Side-chain swaps in a minibinder against a Zobellia lipocalin-like protein

A phenylalanine on a beta strand, among leucines, serines and acidic residues, marked the binding site on the target, a lipocalin-like domain-containing protein from Zobellia. The binder was a 64-residue miniprotein with three helices. All structures here were computed, and every effect on binding is a prediction drawn from them, not a measurement.

Target sequence: MTFGGTISANVLNDGVEKGNVVKPSESELLGSWEYSAENAPDKYKLGALSIFQENGENNVFVQLDEREILGEKVNLVGNTINFEVTLEGIAFTVKLTAKGEALTGTYTSADGTFEIKGARVKIM

Starting binder sequence: NLFILRNYTLEEIDETFRKAARLMLKGGKRSPEEEKELEYLLSILREFREDIKEMYYERQRAAQ

Here is the predicted structure of the unmutated complex.
Amino acid sequence: MTFGGTISANVLNDGVEKGNVVKPSESELLGSWEYSAENAPDKYKLGALSIFQENGENNVFVQLDEREILGEKVNLVGNTINFEVTLEGIAFTVKLTAKGEALTGTYTSADGTFEIKGARVKIM
Amino acid sequence: NLFILRNYTLEEIDETFRKAARLMLKGGKRSPEEEKELEYLLSILREFREDIKEMYYERQRAAQ
Repeated sequence: MTFGGTISANVLNDGVEKGNVVKPSESELLGSWEYSAENAPDKYKLGALSIFQENGENNVFVQLDEREILGEKVNLVGNTINFEVTLEGIAFTVKLTAKGEALTGTYTSADGTFEIKGARVKIM
Repeated sequence: NLFILRNYTLEEIDETFRKAARLMLKGGKRSPEEEKELEYLLSILREFREDIKEMYYERQRAAQ
């Protein structure tokens, strides 16, 4: 949003004046996602992600085949989230971007950078 | 690539993730009742995970 169309500012000052209660902007990332990581070992190849806000902080819950992990160093900007997870003593940096029902991104370790794909969970 | 949850609404799954995460963040400060609640919540999330896994493999089979 811009004020007057001549200033490119991403701050929504108009919303602040409506009662002085400002919630963080909701991102398309919020909610539950299934993911696949084609290049990962079988036990990490498929899983679920829950991205949510709690006490003003962004959180990522990663569910793998045999464990549940909370993401660390979570940074959510717009529709892109960065976070870290440690699996079997190895640190992975994860970057995911949401666009509608689709989730795409990468995980990175000392061994390289690999693709993650996902979709928003729905009940049918 | 939609998933069908057998026993839970999406809202229930979302809330289950949140409750489990809150308890996980408490770590060693959980009461015995909270430990049992966390175990129950994780069992639900594992059912959800198995549904996702089943649907993925069905899609893989259909693509061959």

That phenylalanine, F61 of the target, faced the binder's second and third helices. Each mutant was compared with the current lead, initially the starting binder.

The swap L10F altered a helix 2 leucine that rested against target I123. Computed binding went down. The ring reached target V121 as well as I123, but binder D14 lost its hydrogen bond to target S32, suggesting that the extra bulk disturbed a neighbouring contact.

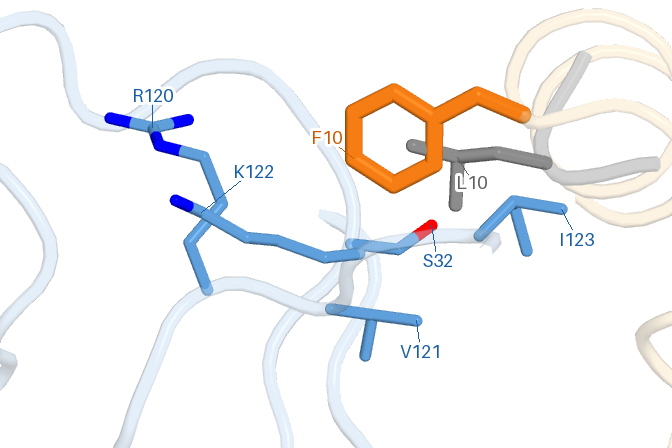
L10F near target S32, V121 and I123, with the old side chain gray, the new one orange and target residues blue. Each close-up shows one of several predicted models, with close polar atoms joined by dashes; only those that persist from model to model count as bonds in the text.

In helix 3, R46L replaced an arginine that formed a salt bridge with target E68. The modelled interaction got weaker. Leucine only grazed target Q63 and could not pair with a carboxylate, so the missing bridge was the likely cost.

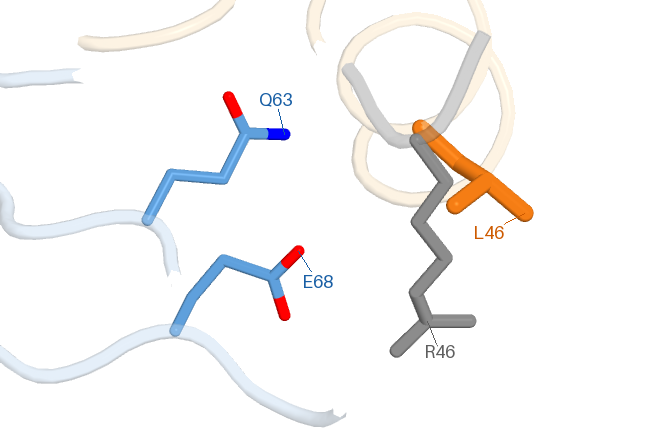
R46L with target Q63 and E68.

L10Y put tyrosine in place of the leucine beside target I123. This mutant was inferior by the score. Tyrosine touched target V121 and I123 and hydrogen-bonded to the backbone of S32, yet binder D14 again lost its bond to that serine. Both aromatic rings thus added contacts while apparently displacing a more useful one.

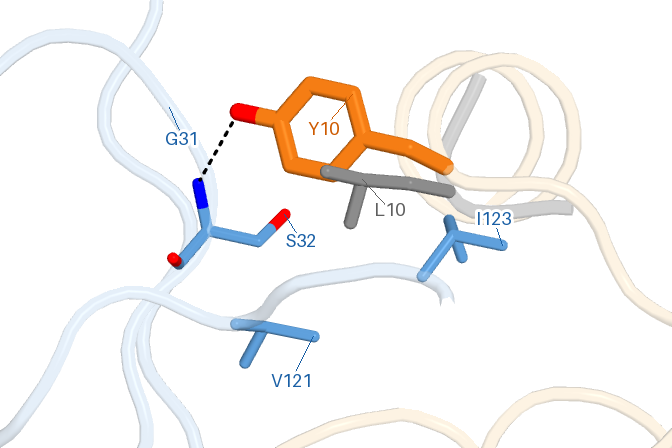
L10Y with target S32, V121 and I123.

F48Y added a hydroxyl to a helix 3 ring that lay against target V121. Computed binding stayed about level. Tyrosine made only glancing contact with target S32, A48, Q63 and V121, and its hydroxyl seemed to find no useful partner.

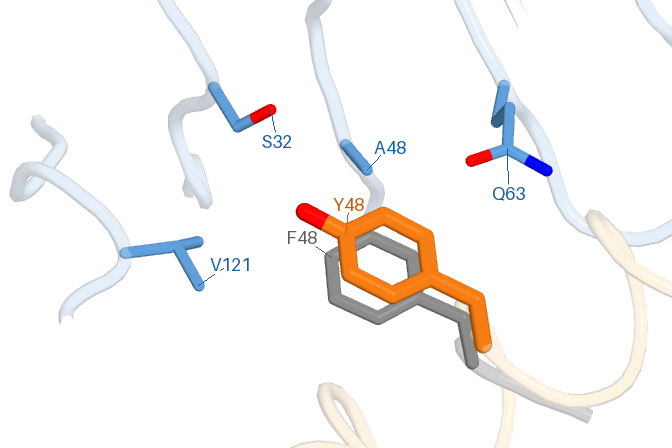
F48Y among target S32, A48, Q63 and V121.

Y57F removed the hydroxyl from a helix 3 tyrosine that leaned on target L46. The modelled interaction was essentially unchanged. Phenylalanine kept the contact, which implied that the hydroxyl had contributed little.

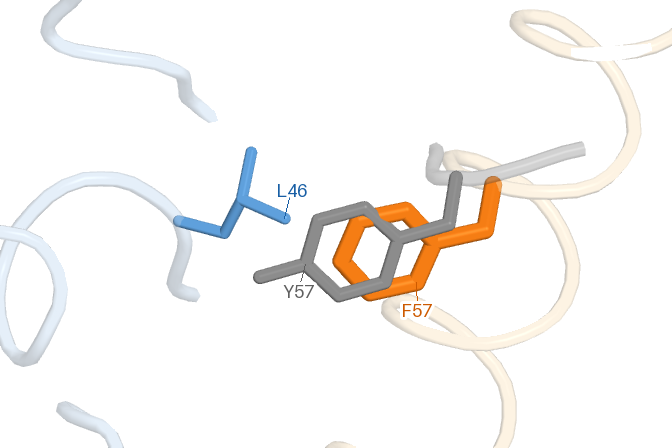
Y57F beside target L46.

In helix 1, F3R exchanged a phenylalanine that just brushed target M124 for arginine. The mutant and the current lead were about equal by the score. Arginine found no lasting partner, while binder Y56 gained a hydrogen bond to target E38. Position 3 probably lay too far out to matter much.

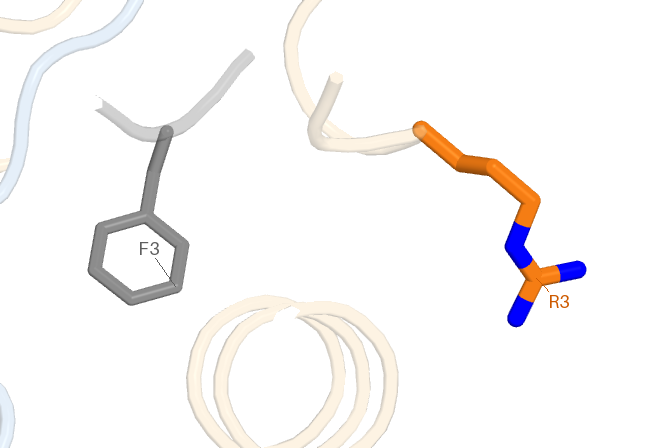
F3R, with the old binder laid onto the new pose and no target residue near enough to draw.

F17Q placed an amide where a helix 2 ring had covered target S50, F61 and Q63. The swap was predicted to diminish binding. Glutamine hydrogen-bonded to target S32 and S50 and still touched F61, but binder A20 lost contact with that ring. Polar groups must shed water to bond at an interface, and the new bonds probably did not repay the loss of a broad aromatic surface.

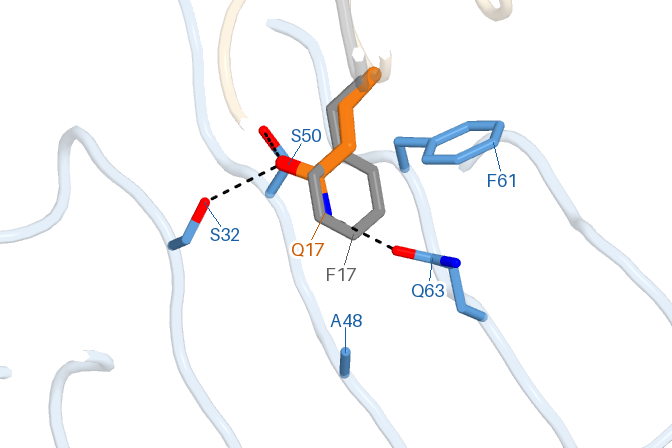
F17Q with target S32, S50, F61 and Q63.

One turn along, A21H enlarged an alanine that sat against target F52, F61 and L70. Computed binding went up, and this mutant became the current lead. Histidine retained those neighbours and also reached target N59. Its flat, partly polar ring plausibly filled space that a methyl group had left open between the aromatic residues and the asparagine.

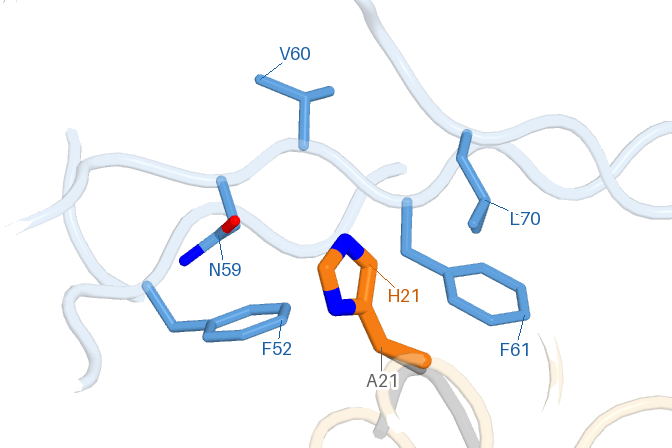
A21H among target F52, N59, F61 and L70.

E50R reversed the charge of a helix 3 glutamate lying close to target D65. The modelled interaction got stronger, and the swap was kept alongside A21H. Arginine had no stable partner in this model, so relief of repulsion between two acids was the simplest explanation. Binder R49 also shifted, trading a hydrogen bond to the backbone of target L64 for one to that of L46 and settling against L46 and G47. Binder L45 lost a backbone hydrogen bond with target Q63.

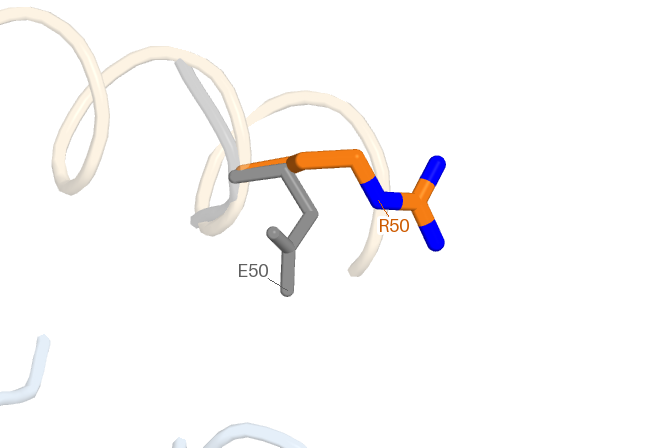
E50R, with no target residue close enough to draw.

A20D introduced a carboxylate at a helix 2 alanine that touched target F61. Computed binding went down sharply. Aspartate remained against the ring, where it probably paid heavily for losing water with no positive charge to compensate.

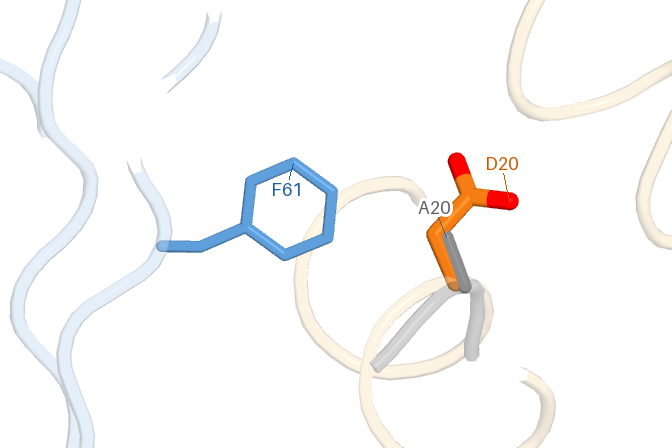
A20D beside target F61.

E47Q neutralized a helix 3 glutamate that had no persistent contact with the target. The mutant was superior by the score and became the current lead. Glutamine made no regular contact either, while binder L25 slipped off target L70 and binder R49 no longer nestled against target L46. The contacts did not explain the gain, although less negative charge near an acidic target may have helped.

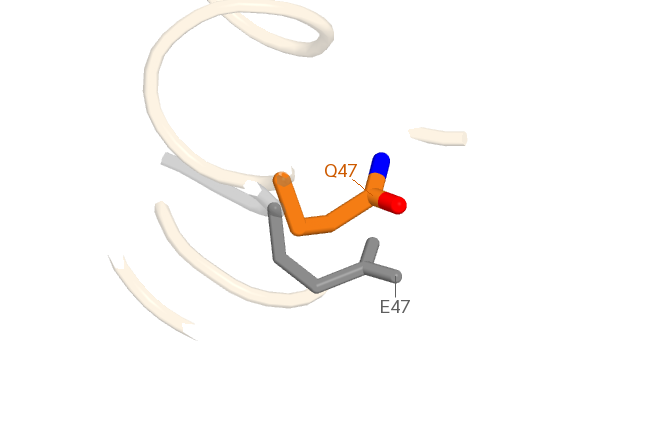
E47Q, with no target residue within drawing distance.

F48L trimmed the helix 3 phenylalanine, which in the current lead touched target A48 and V121. This swap was predicted to boost binding and was carried forward. Leucine itself only skimmed target A48, but binder I52 now met that alanine, and binder Y56 gained contact with target S36 and a hydrogen bond to E38. Since tyrosine at position 48 had made no difference, removing the ring may have let the helix seat more comfortably.

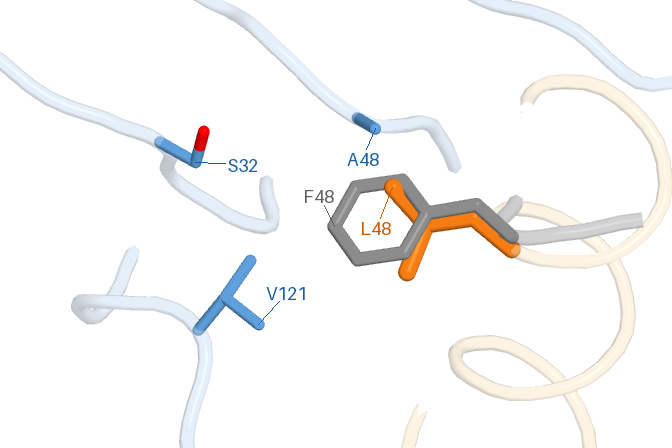
F48L with target S32, A48 and V121.

L45Y substituted tyrosine for a helix 3 leucine tucked against target F61 and Q63. The modelled interaction got much weaker. The binder could not be placed reliably, so no new contacts could be assigned. A long, rigid ring may simply not have fitted this central position.

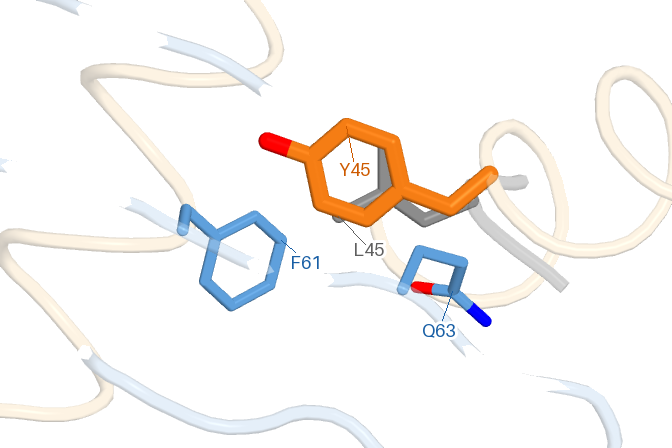
L45Y with target F61 and Q63.

In helix 2, I13W put tryptophan at an isoleucine that lightly touched target S32, V121 and I123. The mutant was far inferior by the score. Tryptophan pressed against target S32 and V121, and some contacts formed elsewhere, including binder F17 with target F52. However, binder L5, D14 and F17 lost their respective links to target M124, S32 and Q63. The large indole probably acted as a wedge.

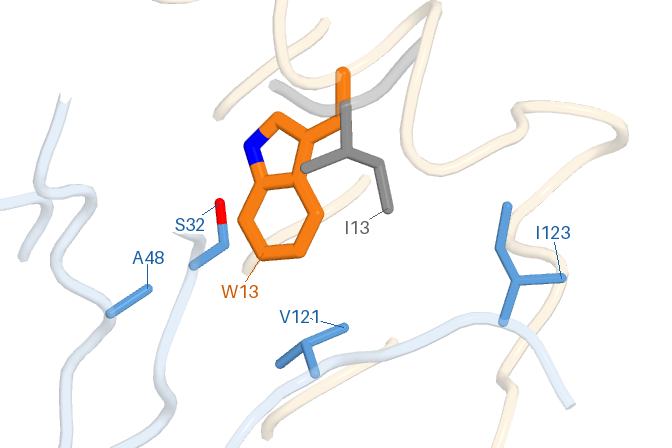
I13W among target S32, A48, V121 and I123.

Y56K replaced the helix 3 tyrosine that lay across target S36 and L46 and hydrogen-bonded to E38. The swap was predicted to diminish binding greatly, and no trustworthy arrangement of the complex emerged. Although target E34 and E38 offered opposite charges nearby, a flexible lysine presumably could not stand in for the flat ring.

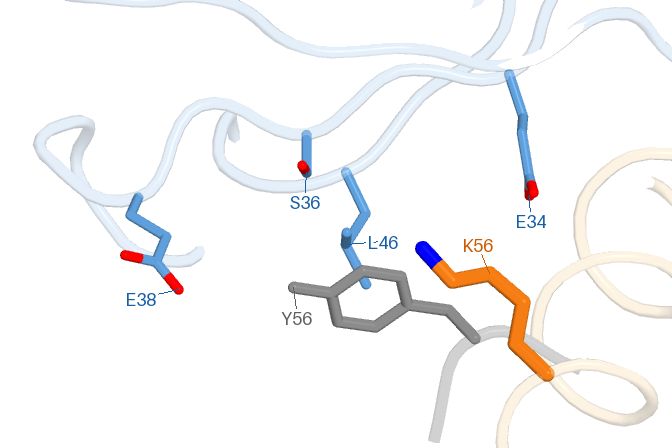
Y56K with target E34, S36, E38 and L46.

L5D changed a helix 1 leucine whose backbone hydrogen-bonded to that of target M124. Computed binding went down. Aspartate held no steady contact, and binder L2 and Y56 parted from target M124 and S36, respectively. Even a backbone bond can depend on its side chain, and a charge probably suited the target's hydrophobic tail poorly.

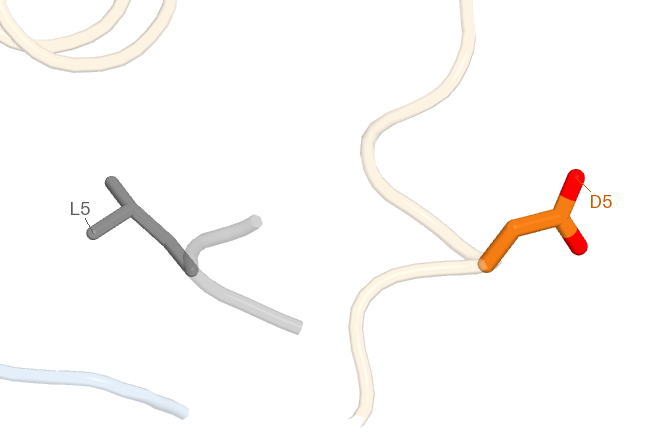
L5D, with the old binder overlaid on the new pose and no target residue near enough to draw.

Y57R put arginine in place of the tyrosine resting on target L46. Computed binding hardly moved. Arginine did not engage the target, and binder Y56 lost its contacts with target S36 and E38, while binder R50 gained a salt bridge to target E66. These changes may have cancelled out, though together with Y57F the result suggested a tolerant position.

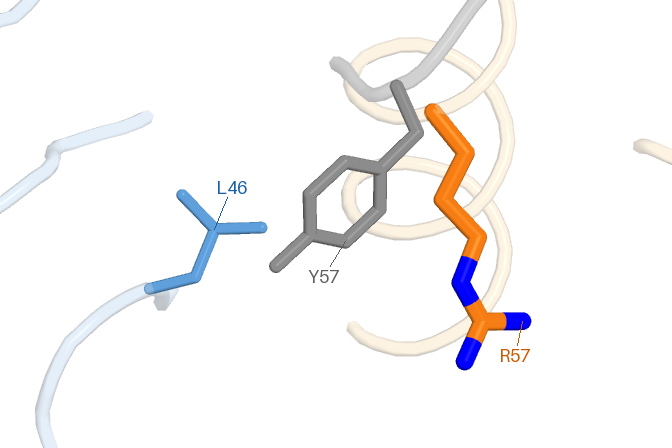
Y57R beside target L46.

D14Q exchanged the helix 2 aspartate that hydrogen-bonded to target S32 for a longer, neutral amide. The modelled interaction got weaker. Glutamine did not keep the bond, and binder L10 and H21 lost contact with target V121 and F61, respectively. Binder L2 moved from target M124 to R120 and K122, and binder F3 met target E34. As the position 10 mutants had hinted, the aspartate probably helped hold this end of the binder in register.

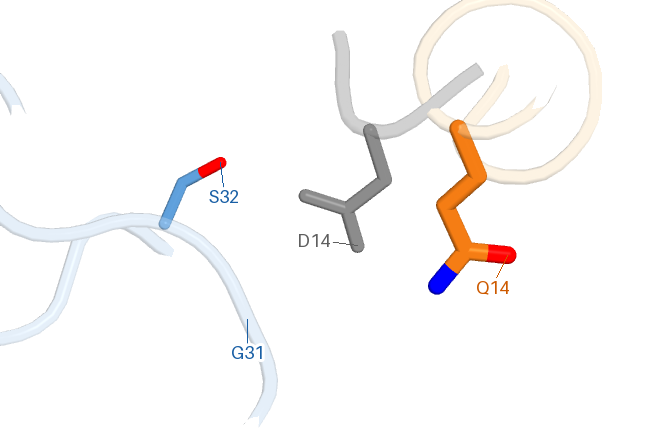
D14Q near target G31 and S32.

The best design overall carried A21H/E47Q/F48L/E50R. It was far superior to the starting binder by the score, and its interface was predicted with confidence.

Final binder sequence: NLFILRNYTLEEIDETFRKAHRLMLKGGKRSPEEEKELEYLLSILRQLRRDIKEMYYERQRAAQ

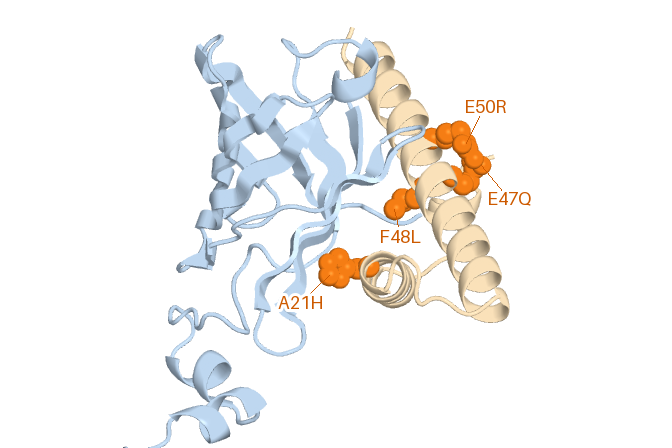
The whole final complex, with the target pale blue, the binder pale orange and the side chains that differ from the start as orange spheres.

The predictions favored a close-fitting, largely nonpolar cover over target F61 and its neighbours F52 and L70. On the binder, this meant an aromatic ring at 17, a small uncharged residue at 20, histidine rather than alanine at 21 and leucine at 45. On the flanks, they favored binder Y56 against target L46, binder D14 bonded to target S32, and leucine at binder position 5 by the target's tail. Aliphatic side chains fared better than aromatic ones at binder positions 10, 13 and 48, whereas 3 and 57 tolerated the swaps tried.

Around the target's acidic rim, the predictions favored keeping binder R46 paired with target E68 and replacing the binder's acids at 47 and 50; in the final model, R50 formed a salt bridge with target D65. They argued against placing a carboxylate on target F61 or beside D65, giving up the binder's rings at 17 and 56, and adding bulk at 10, 13 or 45.